Client: The target is a saccharopine dehydrogenase NADP-binding domain-containing protein from Vagococcus fluvialis: MKNKLLIIGGHGAVGSIILKDLIRKGIPESKIVIAGRNKEKMAAFIKKEKLAIDYLTLDIHQPVDKEVLKDIRMILMCIDQVGTEFVSELINLKIDYVDIYS

The starting antibody Fv, numbered sequentially along each chain, is: VH: EVQLVESGGGLVQPGGSLRLSCAASGLTFSNSAISWVRQAPGKGLEWVSVFDSDGDTYNADSVKGRFTISRDNSKNTLYLQMNSLRAEDTAVYYCARKTGVRPFDVWGQGTTVTVSS VL: DIQMTQSPSSLSASVGDRVTITCRASQSDYKYLNWYQQKPGKAPKLLIYADSSLQSGVPSRFSGSGSGTDFTLTISSLQPEDFAIYYCQELDLVTDRTTFGPGTKVDIK

Backbone model:
């Protein structure tokens, strides 16, 4: 069901700080997913940080695949976005959205 | 709840072919990797093939060129086409789901393949 | 596929004993080590994932530890229902390819 938090850019400088703070505050790792374009970088980040979190391959500049986001309740945007098309698709999917950079 | 059900096993002669099915219920294949894992009588577990969450496929060296994994998302079903079967392919074949860093947290009951003259 | 090893191949123990099983796996920046239990005639059951994380519903007497190439499954106080074969598994987080260890049989003494 929709019960997961997706952190776009969660393996980056800003995203990793946010991610670690959420875990410290009691968000279960089983409910956290990071997203980005590079599988090797995300997998290496997860292993290096000894995390039991999931990752998704996602490019915010491409059309959203609804099945990829079906279990996502909320998205934290931790990279600079360009344009509003991605956010508009999230509204249609009833996914809560927070942009760290705004 | 989440279930995987294998079918299609049976007795086949060496050199023959079989197609195994893994029907899923309570899950979609999105964001899941589904593997075939086999166990010969009295032996350990051997990973055979995976259809990963990105749609890429990988086979173990022992079956490369002979087995093909495929997926039909509309039927929520995974297939393993087994060609050029050998006696050493005799095993119980399981399908098993991975979601993210959680490996095979859901297993089917298995289907038995016997390759014998 | 990298050949994994487990030690011992079998052991006998009494209820209440502390049991340790070791696994040697490949070195990788993006592979995790997992542990399964299998009872006769049943599919395997996940115990430990991501090197040391306990699967939901698995008793806390099970724990996983280790890093690099050397990993350990510990049963702190063996129970009658713990007699089974235990497998380690190496999972590639990028390709979802996996390799199982050869198994360790735990018998009642």
């Amino acid at each position: 069901m929709k019960n997961k938090l997706l952190i776009i850019g969660g393996h980056g400088a800003v995203g990793s700080i946010i991610l670690k703070d959420l875990i410290r505050k009691g968000i279960p790792e089983s409910k956290i997913v990071i997203a980005g374009r590079n599988k090797e970088k995300m997998a290496a980040f997860i292993k290096k940080e000894k995390l039991a979190i999931d990752y998704l391959t996602l490019d915010i500049h491409q059309p959203v695949d609804k099945e990829v986001l079906k279990d996502i309740r909320m998205i934290l945007m931790c990279i600079d976005q360009v344009g509003t098309e991605f956010v508009s698709e999230l509204i249609n999917l009833k996914i809560d959205y927070v942009d760290i950079y705004s | 709840e989440v279930q995987l059900v294998e079918s299609g096993g049976g007795l086949v002669q060496p050199g023959g072919s079989l197609r195994l099915s893994c029907a899923a219920s309570g899950l979609t294949f999105s964001n899941s990797a589904i593997s075939w894992v086999r166990q010969a009588p009295g032996k350990g577990l051997e990973w055979v093939s995976v259809f990963d969450s990105d749609g890429d496929t990988y086979n173990a060296d022992s079956v490369k060129g002979r087995f093909t994994i495929s997926r039909d998302n509309s039927k929520n079903t995974l297939y393993l086409q087994m060609n050029s079967l050998r006696a050493e392919d005799t095993a119980v074949y399981y399908c098993a789901r991975k979601t993210g860093v959680r490996p095979f947290d859901v297993w089917g009951q298995g289907t038995t393949v016997t390759v014998s003259s | 596929d990298i050949q994994m090893t487990q030690s011992p191949s079998s052991l006998s123990a009494s209820v209440g004993d502390r049991v340790t099983i070791t696994c040697r796996a490949s070195q990788s920046d993006y592979k995790y080590l997992n542990w399964y239990q299998q009872k006769p005639g049943k599919a395997p059951k996940l115990l430990i994932y991501a090197d040391s994380s306990l699967q939901s519903g698995v008793p806390s007497r099970f724990s996983g530890s280790g890093s690099g190439t050397d990993f350990t499954l510990t049963i702190s106080s063996l129970q009658p229902e713990d007699f089974a074969i235990y497998y380690c598994q190496e999972l590639d987080l990028v390709t979802d390819r996996t390799t199982f260890g050869p198994g360790t049989k735990v018998d009642i003494k």

Where does it sit?

Consultant: Against the target's helix spanning Lys39 to Lys47 and the stretch from Leu51 to Tyr55, reaching Glu67 and Lys70. All structures and outcomes here are predictions, with no binding measured.

Client: Heavy-chain Gly100 grazes target Asp54, and light-chain Ser28 grazes target Lys47. Is binding lost with p.Gly100Tyr and p.Ser28Phe?

Consultant: Yes, predicted binding declines. The tyrosine meets target Tyr55, while the phenylalanine finds no steady partner. These contacts don't explain the drop.

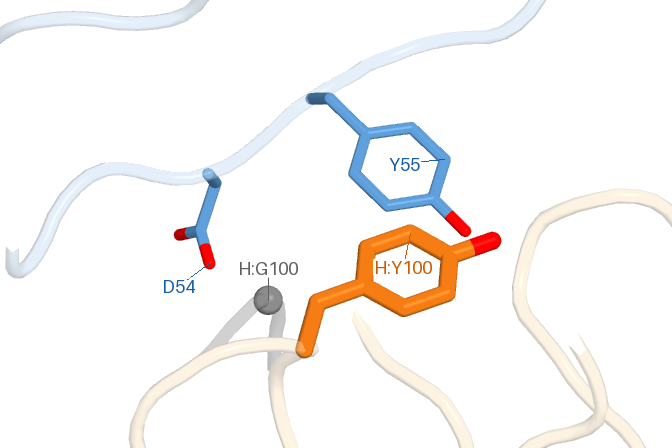
Heavy-chain p.Gly100Tyr (old side chain gray, new orange) with target Asp54 and Tyr55 (blue). Here and below, any dashes link polar atoms that lie close in one sampled model; the text follows the consensus of the predictions, so the two can differ.

Client: Heavy-chain Asp56 has no steady contact, and heavy-chain Arg102 brushes target Ser30. Do p.Asp56Asn and p.Arg102Lys favour binding?

Consultant: They favour it in the model, giving the best design so far. Neither new residue makes much contact, but heavy-chain Asp54 and Lys98 gain hydrogen bonds to target Thr57 and Tyr55, respectively. The benefit may be indirect.

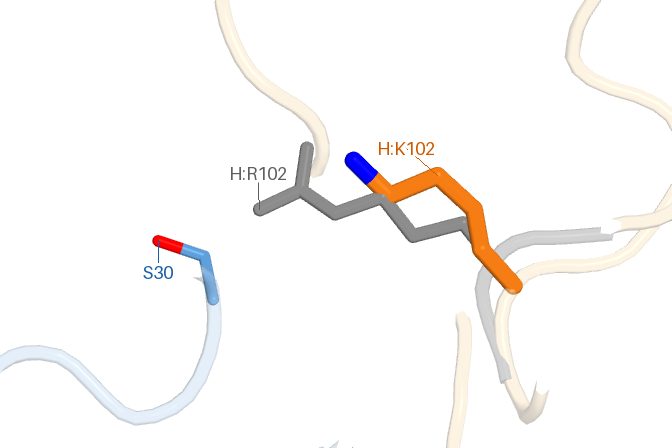
Heavy-chain p.Arg102Lys with target Ser30.

Client: Heavy-chain Asp52 now skims target Lys39, while heavy-chain Val101, in CDR-H3, nestles against target Ile46, Ala52, Ile53 and Tyr55. Do p.Asp52Val and p.Val101Asn sacrifice strength?

Consultant: Yes, predicted strength falls. Position 52 loses touch, and the asparagine hydrogen-bonds to target Ala52's backbone but leaves Ile46 and Tyr55. It probably covers this hydrophobic patch poorly.

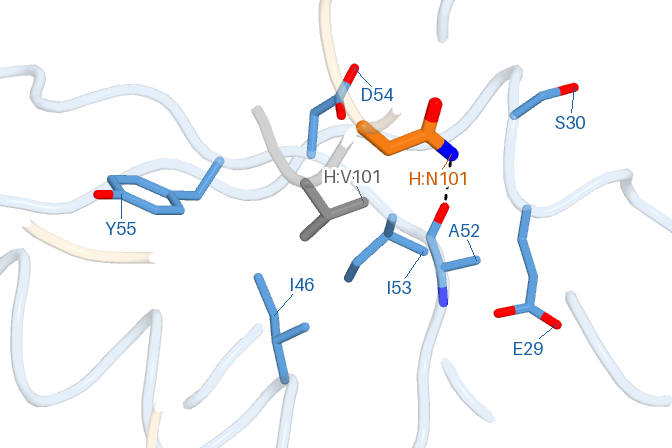
Heavy-chain p.Val101Asn with target Ile46, Ala52, Ile53 and Tyr55.

Client: Heavy-chain Gly100 lightly touches target Asp54 and Tyr55, beside Val101 on its patch. Which binds tighter, p.Gly100Tyr with p.Val101Phe or the best design so far?

Consultant: The latter, by a wide predicted margin. Both rings lie against target Asp54, and heavy-chain Lys98 loses its hydrogen bond. The loop seemingly cannot seat this much bulk.

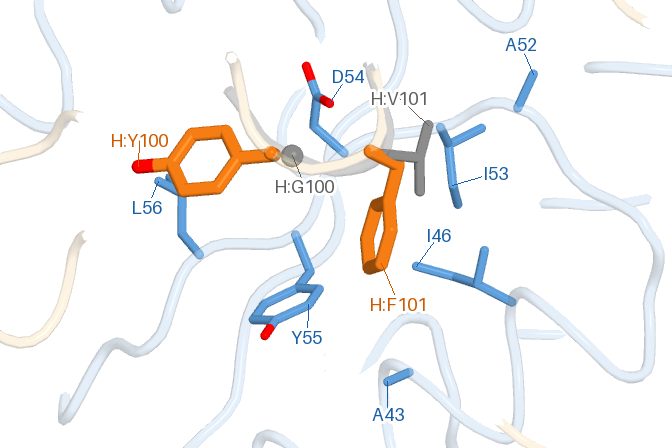
Heavy-chain p.Gly100Tyr and p.Val101Phe with target Ile46 and Ala52 through Leu56.

Client: Light-chain Tyr49, in the framework, grazes target Ala52. Light-chain Leu93 rests on target Ala43 and Tyr55, with a backbone hydrogen bond to the latter. Are p.Tyr49Phe and p.Leu93Asp an improvement or a liability?

Consultant: A large predicted liability, with no reliable placement on the target. Putting charge against a nonpolar surface may contribute.

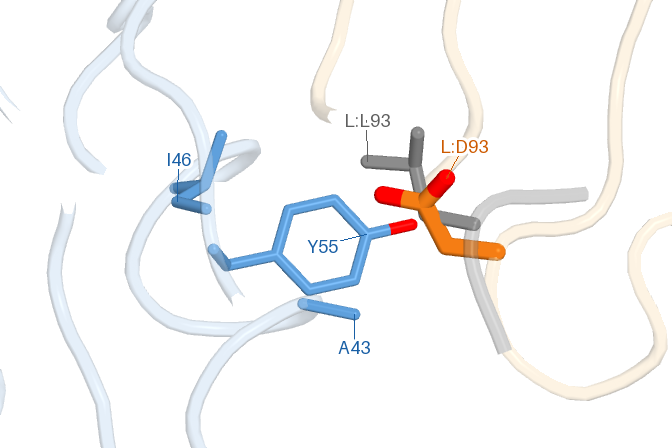
Light-chain p.Leu93Asp, overlaid on the earlier pose, with target Ala43, Ile46 and Tyr55.

Client: Light-chain Asp29 skims the target helix, and light-chain Tyr30 leans on target Ala43. What would you anticipate from p.Asp29Gly and p.Tyr30Val?

Consultant: Essentially no predicted change. Glycine loses touch, but valine covers target Ala43 and Lys47, so a ring seems optional here.

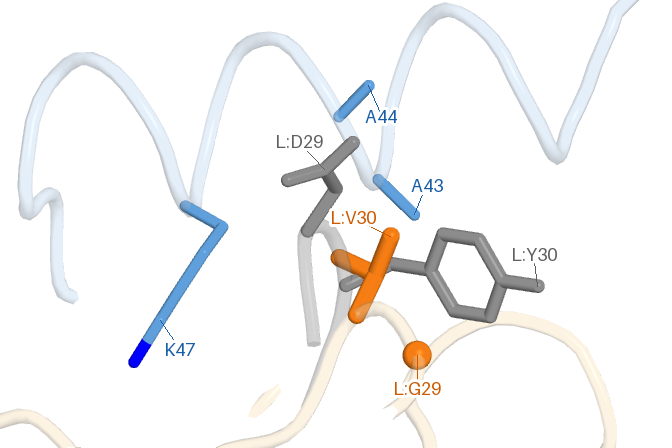
Light-chain p.Asp29Gly and p.Tyr30Val with target Ala43, Ala44 and Lys47.

Client: Light-chain Tyr30 and Leu93 both touch target Ala43. Is binding lost with p.Tyr30His and p.Leu93Glu?

Consultant: Yes, predicted binding falls sharply. Glutamate retains contact and hydrogen-bonds to target Tyr55, but histidine disengages, and heavy-chain Val101 leaves target Ile46 and Ala52. Charge at 93 is again a suspect.

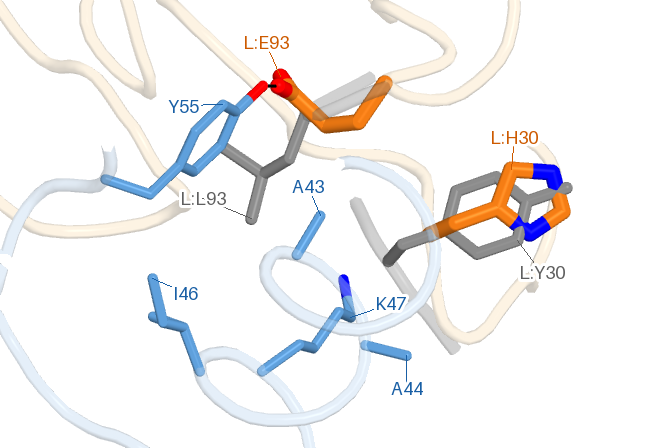
Light-chain p.Tyr30His and p.Leu93Glu with target Ala43, Ile46 and Tyr55.

Client: Back at heavy-chain Gly100, near target Asp54, and Val101, on the hydrophobic patch, do p.Gly100Tyr and p.Val101Leu favour binding?

Consultant: They strongly disfavour it in the model. Leucine keeps the patch except target Tyr55, while tyrosine meets target Asp54 and Leu56. Heavy-chain Asp54 and Lys98 lose their hydrogen bonds, perhaps because crowding shifts the fit.

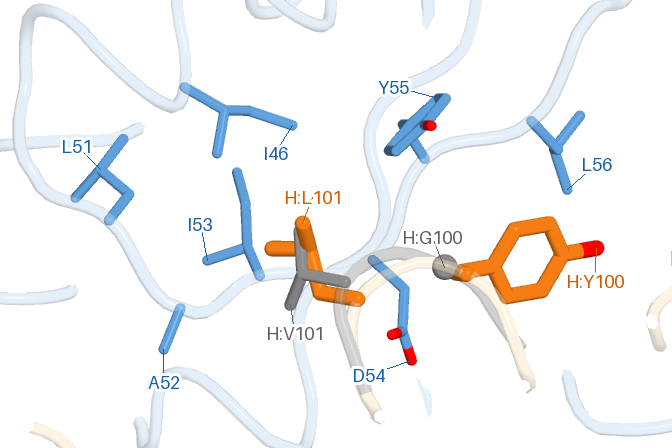
Heavy-chain p.Gly100Tyr and p.Val101Leu with target Ile46 and Leu51 through Leu56.

Client: Heavy-chain Thr28 contacts target Glu67. Light-chain Tyr32 lies against target Ile46 and Lys47, hydrogen-bonding to the Ile46 and Leu51 backbone. Do p.Thr28Ser and p.Tyr32Phe sacrifice strength?

Consultant: No, predicted strength is preserved. Serine makes only faint contact, and phenylalanine keeps the packing without the hydrogen bonds. The ring apparently matters more than its hydroxyl.

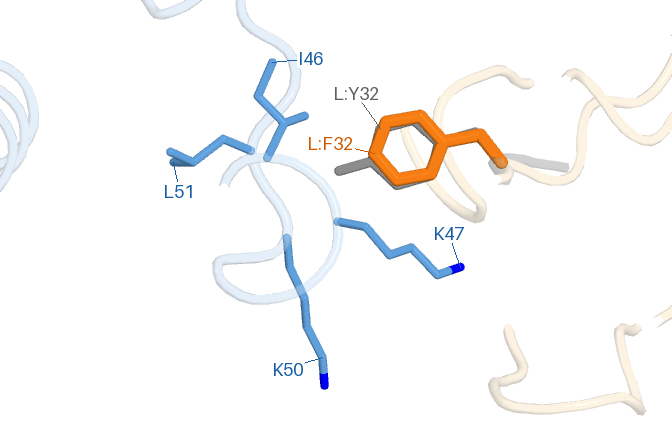
Light-chain p.Tyr32Phe with target Ile46, Lys47 and Leu51.

Client: Take that same light-chain Tyr32, plus heavy-chain Gly100 near target Asp54. Which binds tighter, p.Tyr32Ile with p.Gly100Pro or the best design so far?

Consultant: The best design so far is predicted to be much tighter. Isoleucine retains only target Lys47, and proline presses on target Asp54. Lost ring coverage or a constrained loop could be responsible.

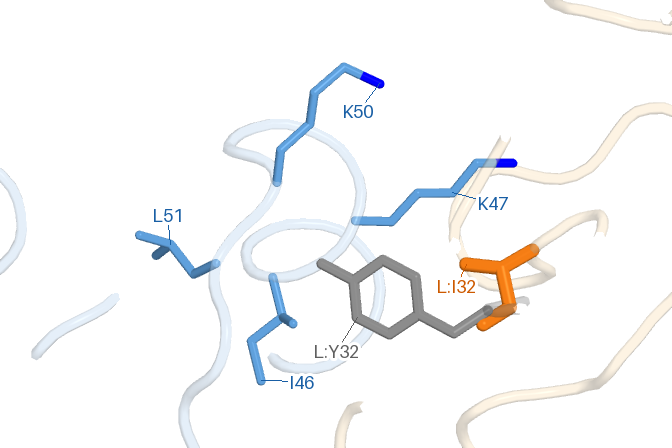
Light-chain p.Tyr32Ile with target Ile46, Lys47 and Leu51.

Client: Heavy-chain Asp54 forms a salt bridge with target Lys39 and a hydrogen bond with target Thr57. Light-chain Ser53 brushes target Ala52. Do p.Asp54Glu and p.Ser53Ala help or hurt?

Consultant: Neither; they are predicted neutral. Glutamate keeps both interactions, suggesting either acid fits, and alanine remains peripheral.

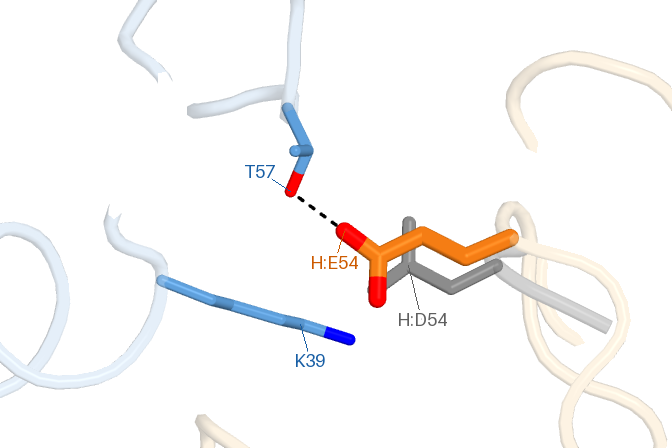
Heavy-chain p.Asp54Glu with target Lys39 and Thr57.

Client: Heavy-chain Asp54 still pairs with target Lys39, and heavy-chain Gly100 skims target Tyr55. What would you anticipate from p.Asp54Phe and p.Gly100Ala?

Consultant: A steep predicted decline. Phenylalanine touches target Lys39 and Thr57 but cannot make the polar bonds. Alanine meets target Asp54 and Tyr55, while heavy-chain Lys98 and Val101 lose Tyr55. Either mutation could be costly.

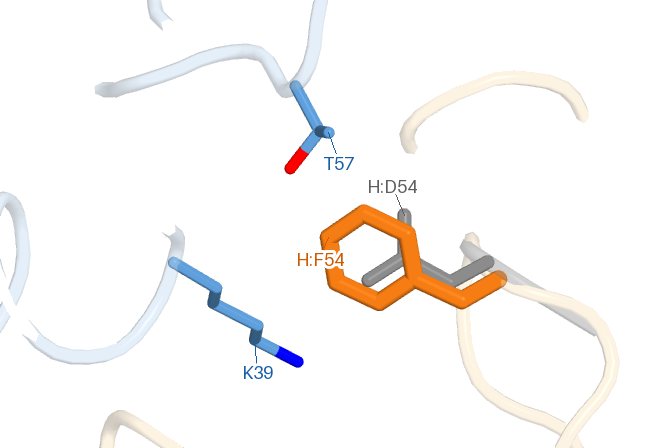
Heavy-chain p.Asp54Phe with target Lys39 and Thr57.

Client: Heavy-chain Val101 covers the hydrophobic patch, and light-chain Lys31's backbone hydrogen-bonds to target Lys47. Is binding lost with p.Val101Phe and p.Lys31Asp?

Consultant: Yes, predicted binding drops greatly, and the model settles on no dependable arrangement. An oversized ring is plausible, though the charge reversal may contribute.

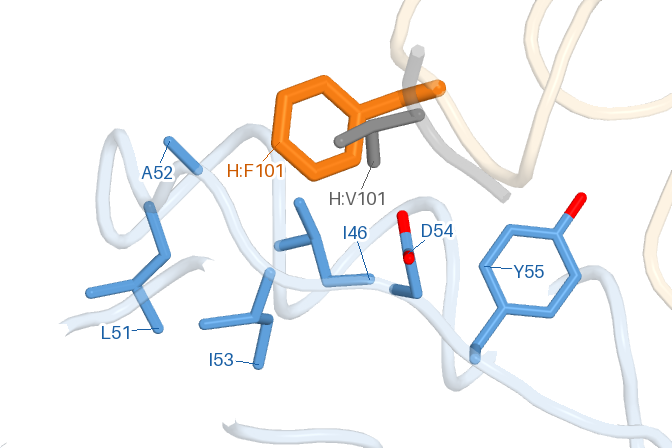
Heavy-chain p.Val101Phe with target Ile46 and Leu51 through Tyr55.

Client: Heavy-chain Ser30 grazes target Asp65, Glu67 and Val68, and light-chain Tyr32 covers target Ile46 and Lys47. Do p.Ser30Asp and p.Tyr32Lys favour binding?

Consultant: They heavily disfavour predicted binding, leaving the docking uncertain. Each would put a charge near like charges, so repulsion may be involved.

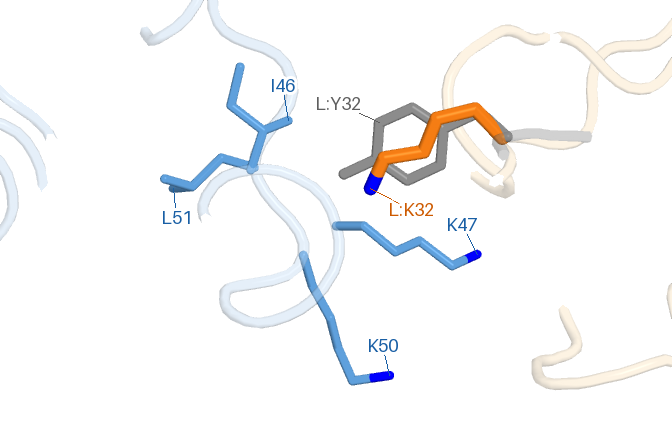
Light-chain p.Tyr32Lys, overlaid on the earlier pose, with target Ile46, Lys47 and Lys50.

Client: Heavy-chain Ala33 has no steady contact, whereas light-chain Tyr32 bonds to the target backbone. Do p.Ala33Tyr and p.Tyr32Trp sacrifice strength?

Consultant: Yes, predicted strength drops. The new tyrosine finds no partner. Tryptophan loses the hydrogen bonds but reaches further, to target Ala52, and several heavy-chain contacts vanish. Added bulk may displace the antibody.

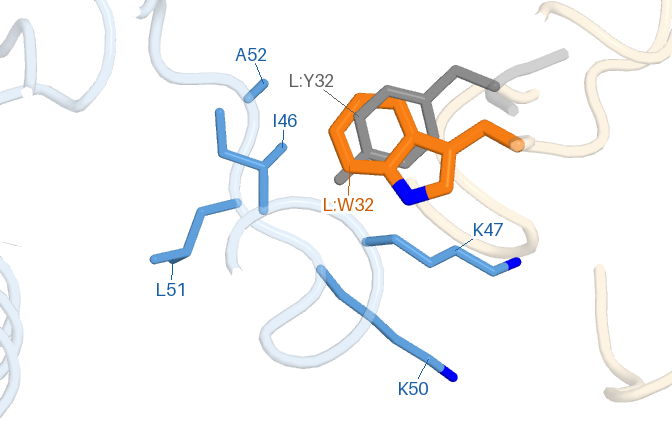
Light-chain p.Tyr32Trp with target Ile46, Lys47, Leu51 and Ala52.

Client: Heavy-chain Asn31 touches target Leu56, and heavy-chain Val101 occupies the patch. Which binds tighter, p.Asn31Leu with p.Val101His or the best design so far?

Consultant: The latter is predicted to be far tighter. Leucine adds contact with target Lys4. Histidine makes a backbone hydrogen bond to target Asp54 but keeps only Ala52 of the patch, suggesting a poor fit.

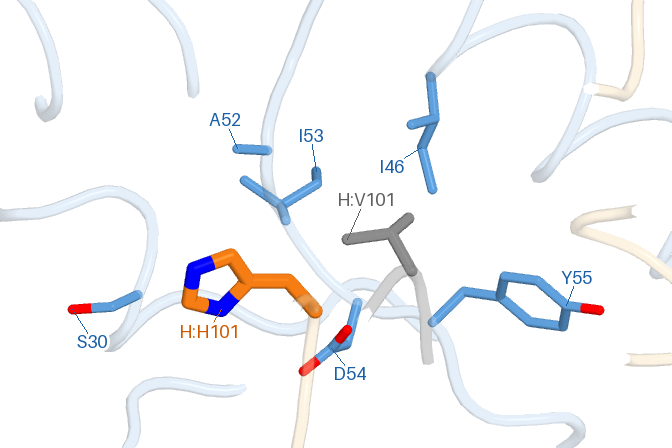
Heavy-chain p.Val101His with target Ile46 and Ala52 through Tyr55.

Client: Heavy-chain Thr28 rests on target Glu67, and heavy-chain Thr99 skims target Asp54. Are p.Thr28Ile and p.Thr99Arg an improvement or a liability?

Consultant: A predicted improvement, making this the best design so far. Isoleucine lies against target Glu67 and Lys70. Arginine forms salt bridges with target Asp54 and Asp71, which probably outweigh repulsion from nearby target Lys4.

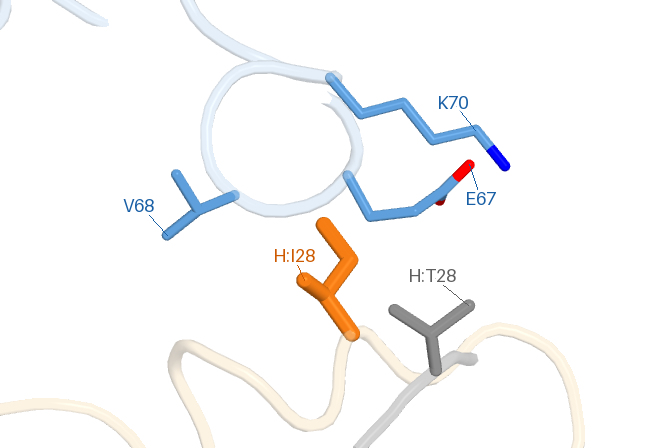
Heavy-chain p.Thr28Ile with target Glu67, Val68 and Lys70.

Client: Heavy-chain Arg99 now bridges those acids, and light-chain Asp29 skims the target helix. What would you anticipate from p.Arg99Leu and p.Asp29Ser?

Consultant: A predicted decline. Serine keeps the same faint contacts, whereas leucine forfeits both salt bridges, the likelier cause.

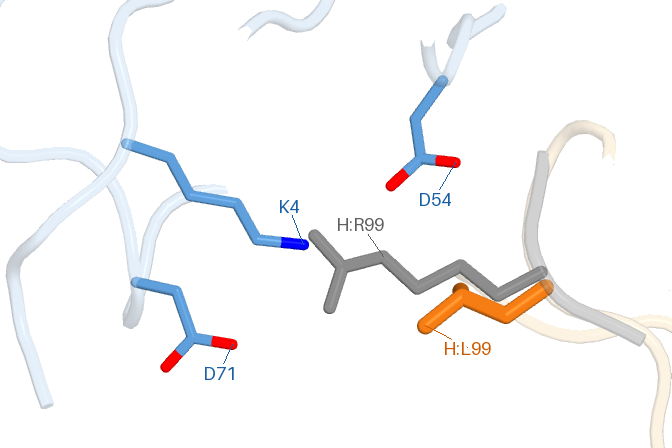
Heavy-chain p.Arg99Leu with target Lys4, Asp54 and Asp71.

Client: Which design comes out best?

Consultant: The one carrying heavy-chain p.Asp56Asn and p.Arg102Lys from round two, plus p.Thr28Ile and p.Thr99Arg from round seventeen. It is predicted to bind far better than the start, with a confidently modelled interface: VH: EVQLVESGGGLVQPGGSLRLSCAASGLIFSNSAISWVRQAPGKGLEWVSVFDSDGNTYNADSVKGRFTISRDNSKNTLYLQMNSLRAEDTAVYYCARKRGVKPFDVWGQGTTVTVSS VL: DIQMTQSPSSLSASVGDRVTITCRASQSDYKYLNWYQQKPGKAPKLLIYADSSLQSGVPSRFSGSGSGTDFTLTISSLQPEDFAIYYCQELDLVTDRTTFGPGTKVDIK

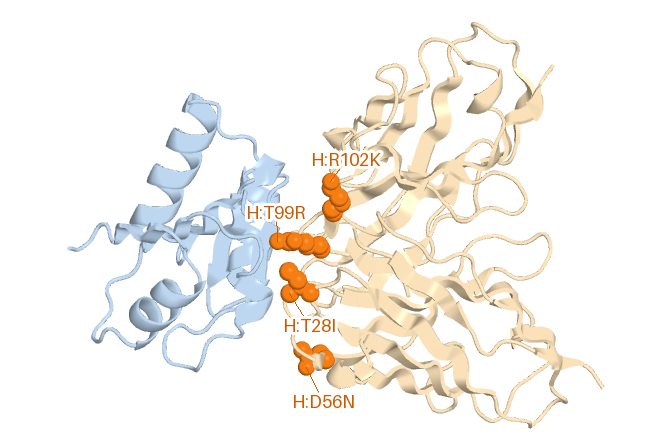
The final complex, target pale blue and binder pale orange, with changed side chains as orange spheres.

Client: What does this target want from a binder?

Consultant: The predictions favour complementary charges around a snug nonpolar core. Heavy-chain Arg99 pairs with target Asp54 and Asp71. Target Lys39 takes acids at heavy-chain 52 and 54 and light-chain 96, and target Lys47 pairs with light-chain Asp51.

In the core, they favour compact valine at heavy-chain 101, leucine at light-chain 93, and tyrosine or phenylalanine at light-chain 32. Heavy-chain Lys98 bonds to target Tyr55, and heavy-chain Ile28 covers target Glu67 and Lys70.

Mutations come in pairs, so individual effects remain inferences. Still, the predictions argue against replacing heavy-chain Gly100, putting large or polar residues at heavy-chain 101, removing the charge at heavy-chain 54 or 99, and introducing acids at light-chain 93 or lysine at light-chain 32.